# Mutating a nanobody against the CRISPR protein Csm2

The target is Csm2 from Acidobacteriota, a small subunit of type III-A CRISPR interference complexes. The sequence used here may represent a single domain.

Target sequence: MGRPEGPLEIDLEKLIADPLYLDNAAHAVVARMRDLDSGTRSQLRRFYNAVRRATRTADADRQHNFVMLRARLAYTIARHSLRSLDPLEKLLLAVTRKNEARGYERFRDLFEAIIAYNE

Starting nanobody (VHH): EVQLVESGGGVVQPGGSLRLSCAASGFPFGFVIMSWVRQAPGKGPEWVSRIFLSGSLIYYADSVKGRFTISRDNSKNTLYLQMNSLRPEDTALYYCARWSKKSGGDGSSSQGTLVTVSS

Structure prediction before any mutation:
């Protein structure tokens, strides 16, 4: 069984521009993930639902909500040993710095694909 | 046990419409990619449409774009396919499938519902 090579880096501009890049990134993350128990799956599903809610926040609160989601993701990664999600934590920094609806939406879509492919 | 039960097929004239339903149980439907697949007499399976968890990501085969609409109601664990402007070439057994990591793709089998488009 071959392993995917090297640490994964996810480029926000490509994620926004190219749906095939998004799909490939989701598969690459899932390929690096360890087998998840039901508790860890539940935590990731709750995080995904929080991302969905935050994406629908229009204006002044959305950036703040996503900054807090990054902190929550970092905690979840550390607590559950989910280092394969480190690229998503890093991506959230780029997403919040760009602070545009499209970036938040593509992050949501990427996380949705990761949850879906890991079922 | 996973169950997928299709309904809504029948005989319809060219240009007509049908709405298919797929009732799902035995898995967390709201977190699973769902697909419609069809098999015409004497032919192999043809993928028709795919819908992600929230319905924000949807894909169609070129042969049905603009005529078919996939949707889902996660509160009812139900997948739908609205088929408009039906053509004789759409005659097939239609079935839904769920994505499964273990099967490496669309994995579940079911009986399907027959759609016949004829004068």
């Amino acid at each position: 069984m071959g392993r995917p090579e090297g640490p994964l880096e996810i480029d926000l501009e490509k994620l926004i521009a190219d749906p095939l890049y998004l799909d490939n990134a989701a598969h690459a993350v899932v390929a690096r993930m360890r087998d998840l128990d039901s508790g860890t799956r539940s935590q990731l599903r709750r995080f995904y639902n929080a991302v969905r809610r935050a994406t629908r926040t229009a204006d002044a609160d959305r950036q703040h909500n996503f900054v807090m989601l990054r902190a929550r993701l970092a905690y979840t990664i550390a607590r559950h040993s989910l280092r394969s999600l480190d690229p998503l934590e890093k991506l959230l920094l780029a997403v919040t710095r760009k602070n545009e609806a499209r970036g938040y939406e593509r992050f949501r879509d990427l996380f949705e694909a990761i949850i879906a492919y890991n079922e | 046990e996973v169950q997928l039960v299709e309904s809504g097929g029948g005989v319809v004239q060219p240009g007509g419409s049908l709405r298919l339903s797929c009732a799902a149980s035995g898995f967390p439907f709201g977190f699973v990619i769902m697909s419609w697949v069809r098999q015409a007499p004497g032919k192999g399976p043809e993928w028709v449409s795919r819908i992600f968890l929230s319905g924000s990501l949807i894909y169609y085969a070129d042969s049905v774009k603009g005529r078919f609409t996939i949707s889902r109601d996660n509160s009812k664990n139900t997948l739908y396919l609205q088929m408009n402007s039906l053509r004789p070439e759409d005659t097939a057994l239609y079935y839904c499938a769920r994505w499964s990591k273990k099967s490496g793709g669309d994995g579940s089998s079911s009986q399907g519902t027959l759609v016949t488009v004829s004068s």

The site is mostly helical. Target residues A113, I115, A116 and Y117 offer a largely nonpolar surface between the acidic D109 and E112 and the chain's end at N118 and E119. Other helical segments contribute P19, L20, D23, H27, R45 and Y48.

Numbering is sequential along each chain and follows no antibody scheme. Each round mutates the best design so far, called the parent. All structures and effects are computed predictions, with no experiment to confirm them.

## Round 1: F52N

Binder F52 rests against target A113 and Y117. With asparagine in its place, predicted affinity falls sharply, and the model finds no reliable placement for the nanobody. A small polar amide probably cannot cover this nonpolar surface as a phenyl ring does.

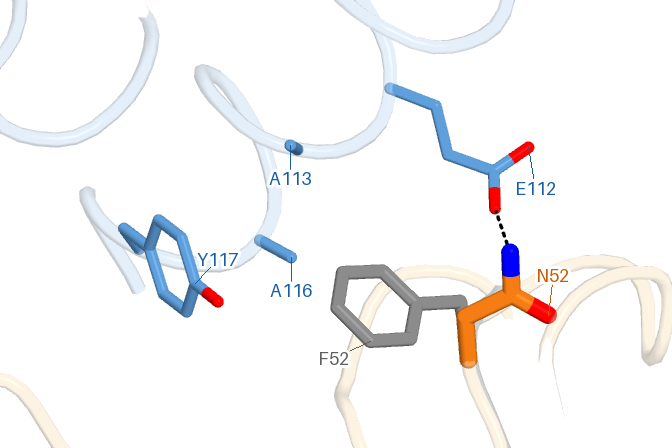
F52N near target E112, A113, A116 and Y117, with the old side chain gray, the new one orange and target residues blue. Here and below, any dashes link polar atoms that lie close in one sampled model; only those that persist from model to model count as bonds in the text.

## Round 2: F31S, I33W and S100N

Binder F31 lies against target R45 and Y48, I33 meets A116 and Y117, and S100 grazes E119. Together, the mutations are predicted to diminish binding greatly, leaving the pose uncertain. Losing a ring at 31 or crowding position 33 could be responsible, but neither is tested alone.

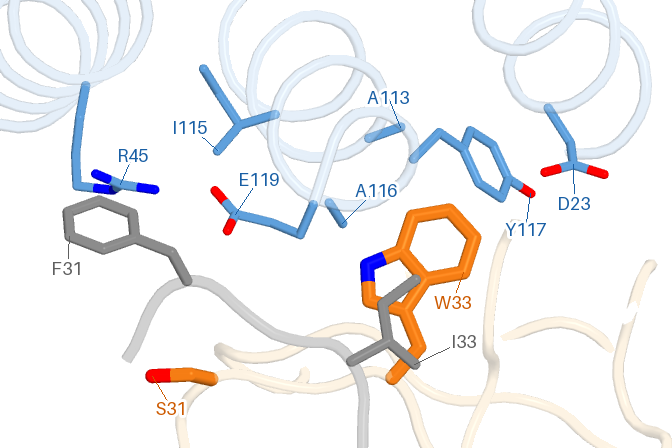
I33W and F31S, with target residues including R45, A116 and Y117.

## Round 3: S56R

Binder S56 hydrogen bonds to target D109 and E112. Arginine leaves predicted affinity about the same, so the parent stays.

R56 forms a salt bridge with D109 and leans on target R108, while binder L53 loses contact with Y48. The new attraction may be offset by the lost hydrogen bonds and the nearby positive charge of R108.

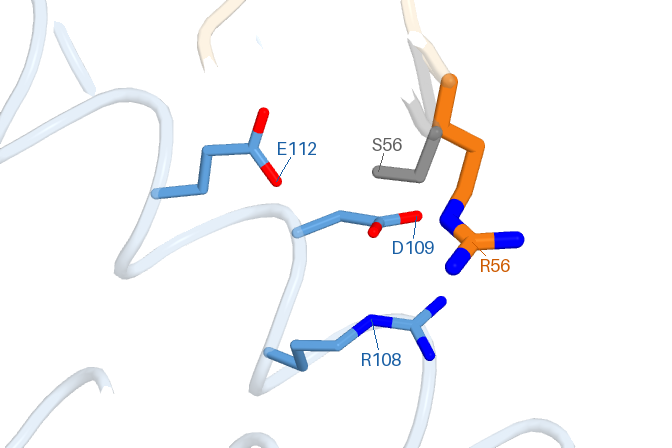
S56R beside target R108, D109 and E112.

## Round 4: V32K, L53Y and S54R

Binder V32 touches target E119, and L53 sits among Y48, E112, I115 and A116. Both S54 and the L53 backbone hydrogen bond to E112. This variant is less likely to bind, by the model, and has no dependable pose. Larger side chains may disturb the close fit around E112, even though positive charge looks complementary there.

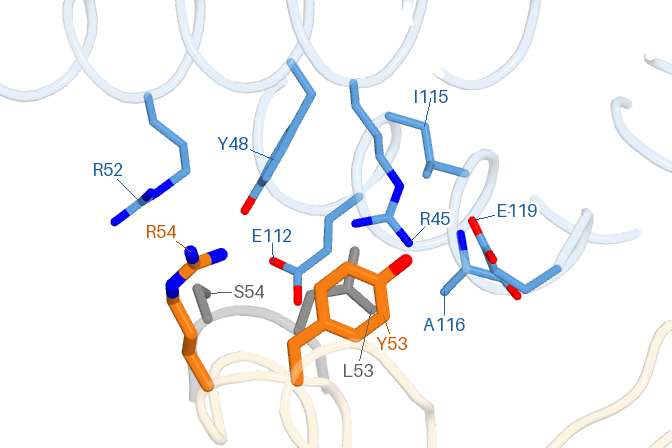
L53Y and S54R, with target residues including Y48, E112, I115 and A116.

## Round 5: F31E, F52Y and L57R

In the parent, F31 contacts target R45 and Y48, F52 covers A113 and Y117, and L57 touches D109. The combination is predicted to destabilize the complex severely, and no clear binding mode emerges. Each mutation adds polarity, which plausibly makes these positions costlier to bury.

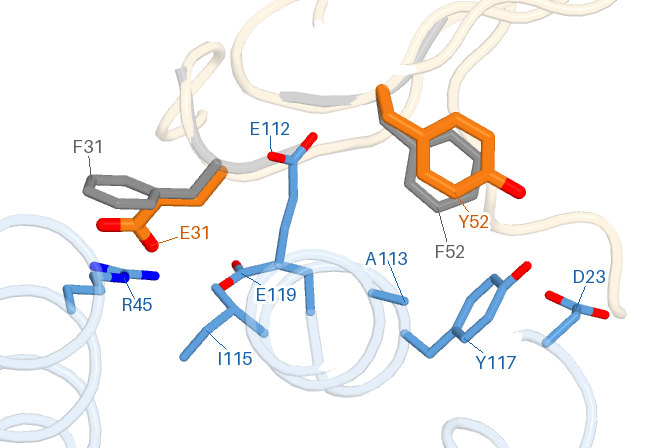
F52Y and F31E laid onto the parent's pose, with target residues including R45, A113 and Y117.

## Round 6: F31D, V32N and L53R

These mutations replace the binder's nonpolar side chains at target R45 and Y48 (F31), at E119 (V32), and around I115 and A116 (L53). Predicted affinity decreases steeply. The model cannot place the variant with confidence, so lost hydrophobic packing is only a likely explanation.

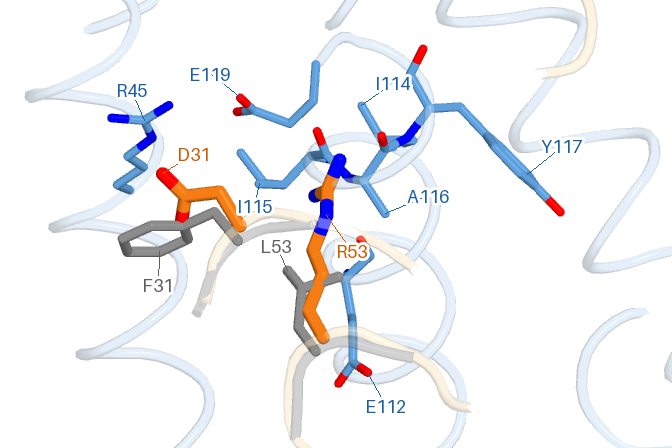
L53R and F31D superimposed on the parent's pose, with target residues including R45, E112, I115 and A116.

## Round 7: L53R

Here binder L53, which contacts target Y48, E112, I115 and A116, changes alone. Predicted affinity falls, and the pose becomes unreliable. Although E112 could pair with arginine, the rest of this environment is largely nonpolar and probably suits leucine better.

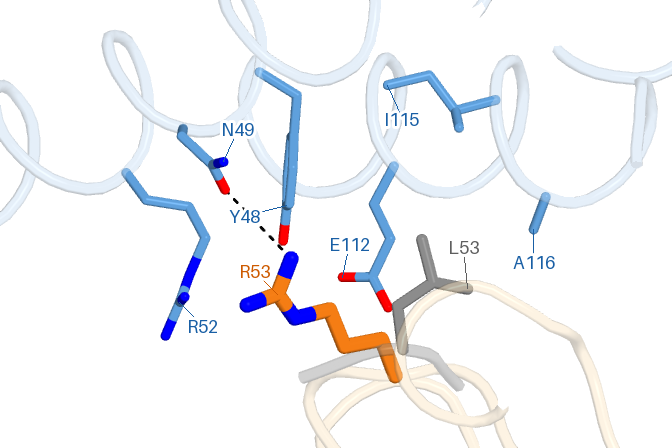
L53R among target Y48, N49, R52, E112, I115 and A116.

## Round 8: L53K

The same leucine, lying against target I115 and A116, now becomes lysine. The mutation is predicted to diminish binding greatly, again without a trustworthy pose. Both substitutions fit the idea that stripping water from a charged group here costs more than E112 can repay.

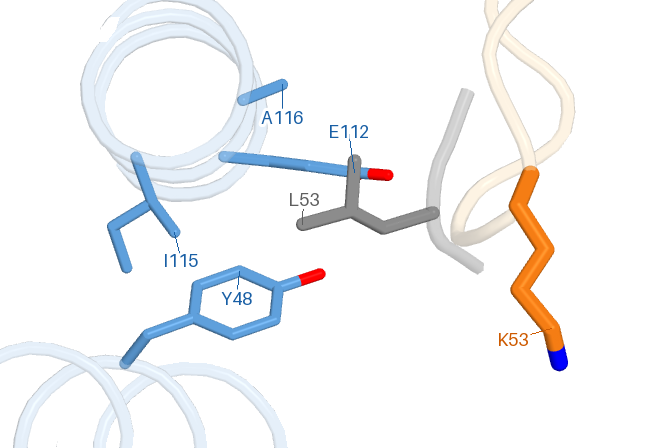
L53K with target Y48, E112, I115 and A116.

## Round 9: K101W

Binder K101 hydrogen bonds to target N118, and its backbone pairs with that of E119. Tryptophan is predicted to destabilize the complex, and the new contacts are uncertain. A rigid, bulky ring may fit poorly against the end of the target chain.

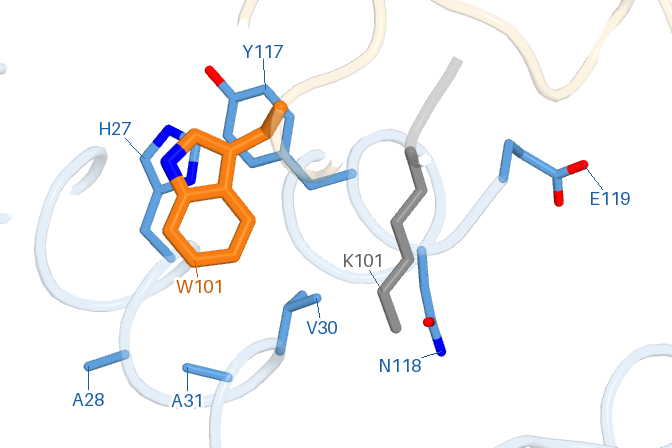
K101W laid onto the parent's pose, with target residues including H27, V30, N118 and E119.

## Round 10: K101T

Threonine now replaces the lysine that bonds to target N118 and E119. By the model, this variant is far less likely to bind, and its placement is unresolved. Threonine is polar but short and branched, which suggests that lysine's reach and flexibility matter. The starting design remains the parent.

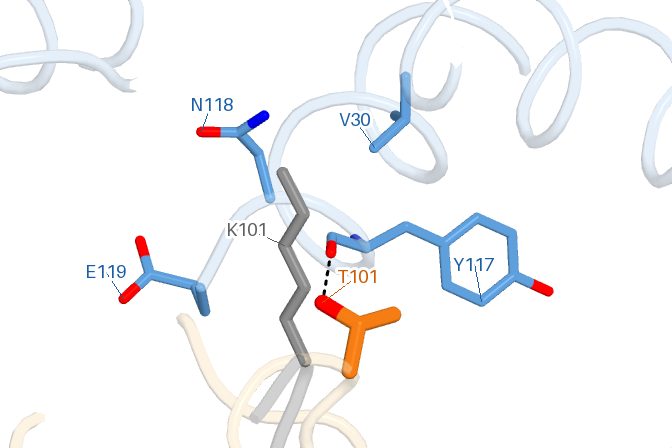
K101T near target V30, Y117, N118 and E119.

## Round 11: I33L, S56R and S103L

Binder I33 contacts target A116 and Y117, S56 bonds to D109 and E112, and S103 has no consistent partner. Predicted affinity rises, and this variant becomes the parent.

L33 keeps the same partners, R56 lies against target R108 despite their like charges, and L103 makes no lasting contact. Binder F52 gains contact with E112 and A116, while F31 and L53 lose Y48 and L57 loosens from D109. The nanobody may settle more snugly around F52, but this round cannot credit any single mutation.

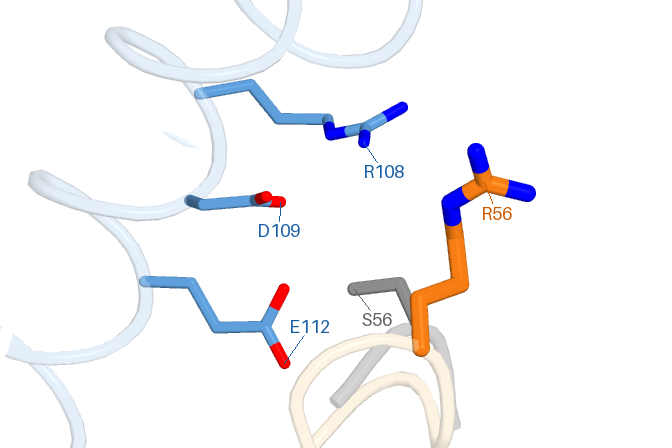
S56R with target R108, D109 and E112.

## Round 12: F52Y, G55K and W99V

Binder F52 now covers target E112, A113, A116 and Y117, and G55 skims E112. W99 rests on H27 and Y117 and hydrogen bonds to the Y117 backbone. Predicted affinity falls sharply, with no credible pose.

Valine can supply neither tryptophan's broad surface nor its ring NH, a plausible cause. The added hydroxyl at 52 and the bulk at 55 may also contribute.

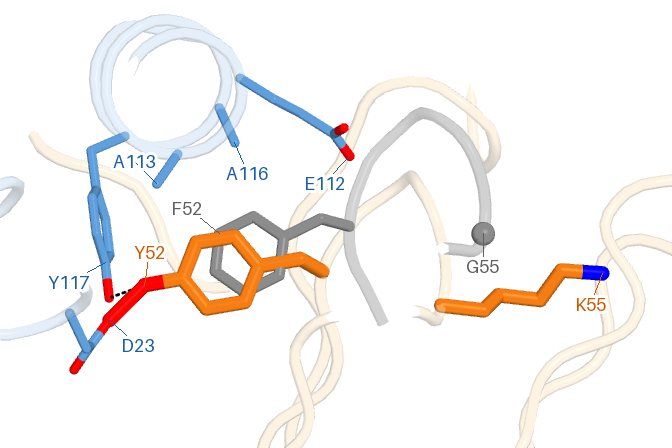
F52Y and G55K near target D23, E112, A113, A116 and Y117.

## Round 13: R56K, L57F and Y59E

Binder R56 contacts target R108, and L57 only brushes L22, D109 and A113. Y59 lies on P19 and D23 and hydrogen bonds to the P19 backbone. The set is predicted to diminish binding.

K56 forms a salt bridge with D109 and F57 meets D109 and E112, but E59 loses its hold on the target. Elsewhere, binder F31 gains Y48 and N49, F52 loses E112, and W99 loses H27. Replacing tyrosine with an acid near D23 may outweigh the gains.

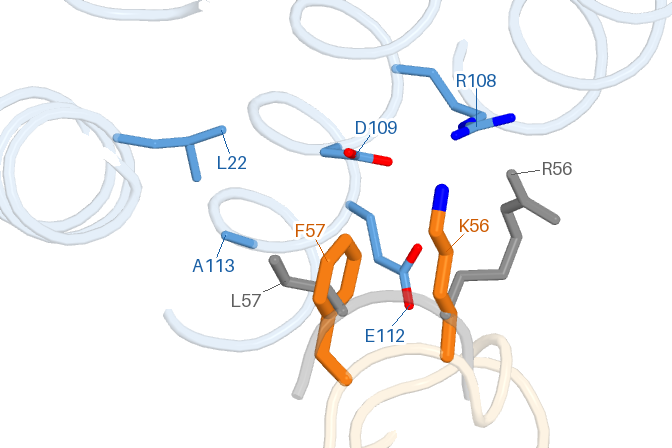
R56K and L57F with target L22, R108, D109, E112 and A113.

## Round 14: L33I, F52M and L57V

Binder L33 and F52 share target A116 and Y117, with F52 also reaching E112 and A113, while L57 makes only glancing contacts. Predicted affinity decreases.

I33 keeps its partners, but M52 retains only A113, and V57 has no stable contact. Binder Y59 loses its bond to P19. Although R56 gains salt bridges to D109 and E112 and F31 reaches I115, these apparently cannot make up for losses that include the aromatic ring at 52.

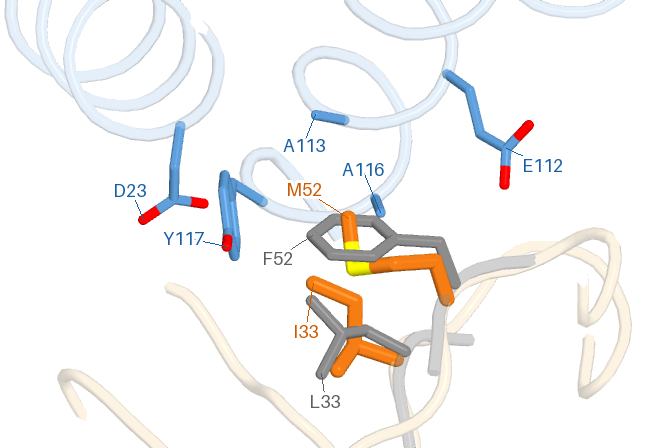
F52M and L33I beside target D23, E112, A113, A116 and Y117.

## Round 15: R56S

Binder R56, lying against target R108, reverts to serine. The variant is less likely to bind, by the model, so arginine stays.

S56 hydrogen bonds to D109, and binder L53 regains Y48. Since the two residues perform alike in round 3, arginine's advantage seems to depend on L33, L103 or both. A mutation's value can change with its background.

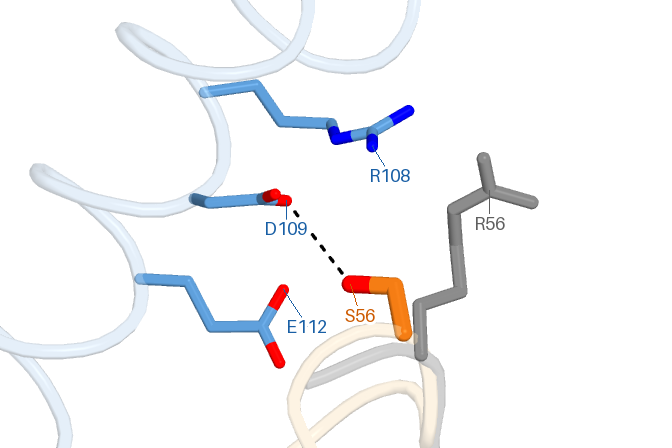
R56S near target R108, D109 and E112.

## Round 16: D106F

Binder D106 makes no persistent contact with the target. Phenylalanine here is predicted to boost binding and is carried forward.

F106 has no steady partner either. However, binder R50 gains a salt bridge to target D23 and Y59 reaches L20, while L33 loses A116. The effect is probably indirect, perhaps through loop shape or the removal of negative charge, but the contacts do not establish how.

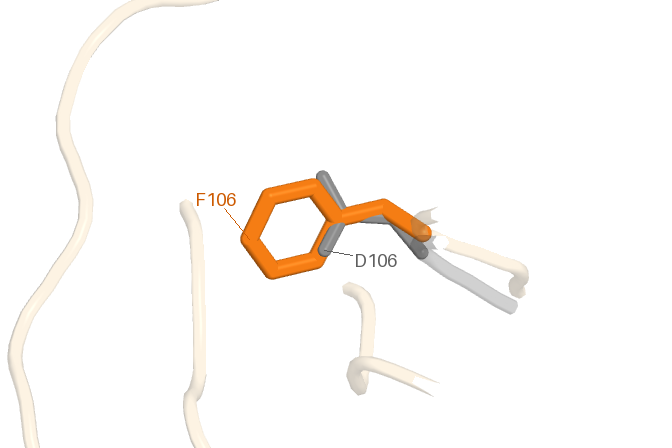
D106F, with no target residue close enough to be drawn.

## Round 17: Y59M

Binder Y59 now sits against target P19, L20 and D23 and still bonds to the P19 backbone. Methionine is predicted to destabilize the complex greatly, so tyrosine stays.

M59 touches only D23, and the salt bridge from binder R50 to D23 disappears. Tyrosine's ring and hydroxyl probably anchor this edge of the interface and help keep R50 within reach of its partner.

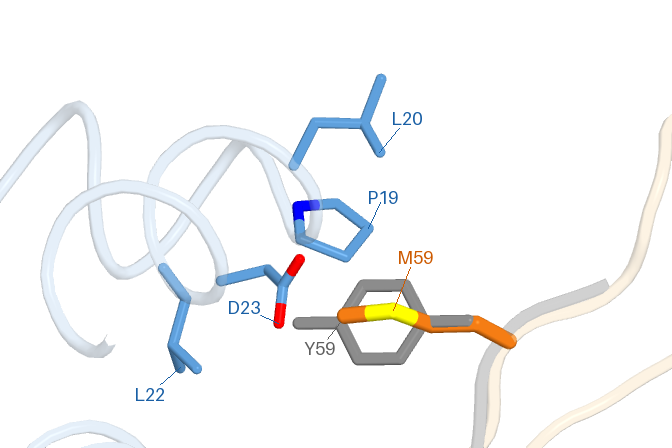
Y59M with target P19, L20, L22 and D23.

## Round 18: P28D

Binder P28 has no regular partner on the target. With aspartate, predicted affinity increases, and the mutation is kept.

D28 forms a salt bridge with target R45, which likely explains the gain: it adds a complementary charge at a previously unused position. Binder R56 also comes near the like charge of target R52, apparently at a tolerable cost.

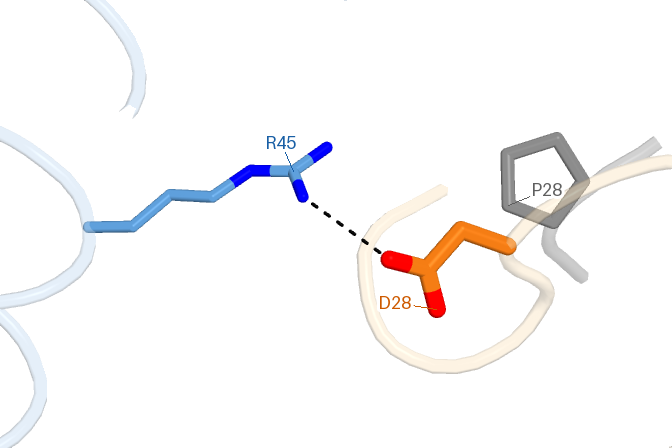
P28D beside target R45.

## The final design

The best design carries P28D, I33L, S56R, S103L and D106F. Its modelled interface is confident, and by the model it is far more likely to bind than the starting nanobody.

Final sequence: EVQLVESGGGVVQPGGSLRLSCAASGFDFGFVLMSWVRQAPGKGPEWVSRIFLSGRLIYYADSVKGRFTISRDNSKNTLYLQMNSLRPEDTALYYCARWSKKLGGFGSSSQGTLVTVSS

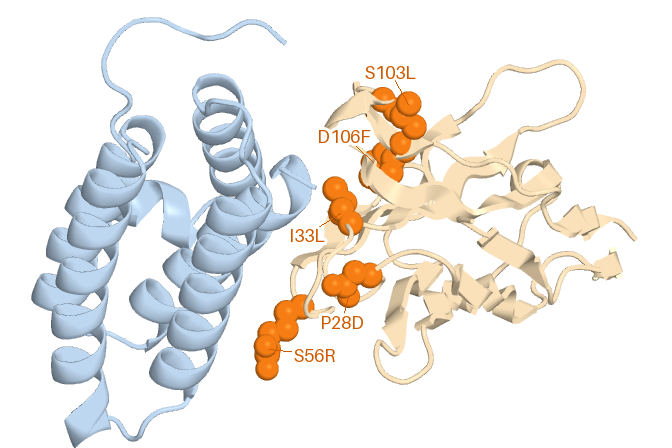
The final complex, with the target pale blue, the binder pale orange and side chains that differ from the start as orange spheres.

## What this target wants from a binder

The predictions favor a hydrophobic center, with phenylalanine at binder position 52 over target A113, A116 and Y117, and leucine at 53 against I115 and A116. Binder L33 and W99 also contact Y117, F31 meets R45, and S54 bonds to E112, though none of these is tested alone.

Around that center, the model prefers specific polar partners: tyrosine at 59 for the target's P19 backbone, lysine at 101 for N118, and aspartate at 28 for R45. Binder R50 pairs with D23 in the final model. Arginine at 56 is favored once L33 and L103 are present, and phenylalanine is preferred to aspartate at 106 despite making no steady contact.

The predictions argue against a small polar residue at 52, a positive charge at 53, loss of the tyrosine at 59, and a bulky or short side chain at 101. Charge appears most useful where it gains a partner without sacrificing existing packing.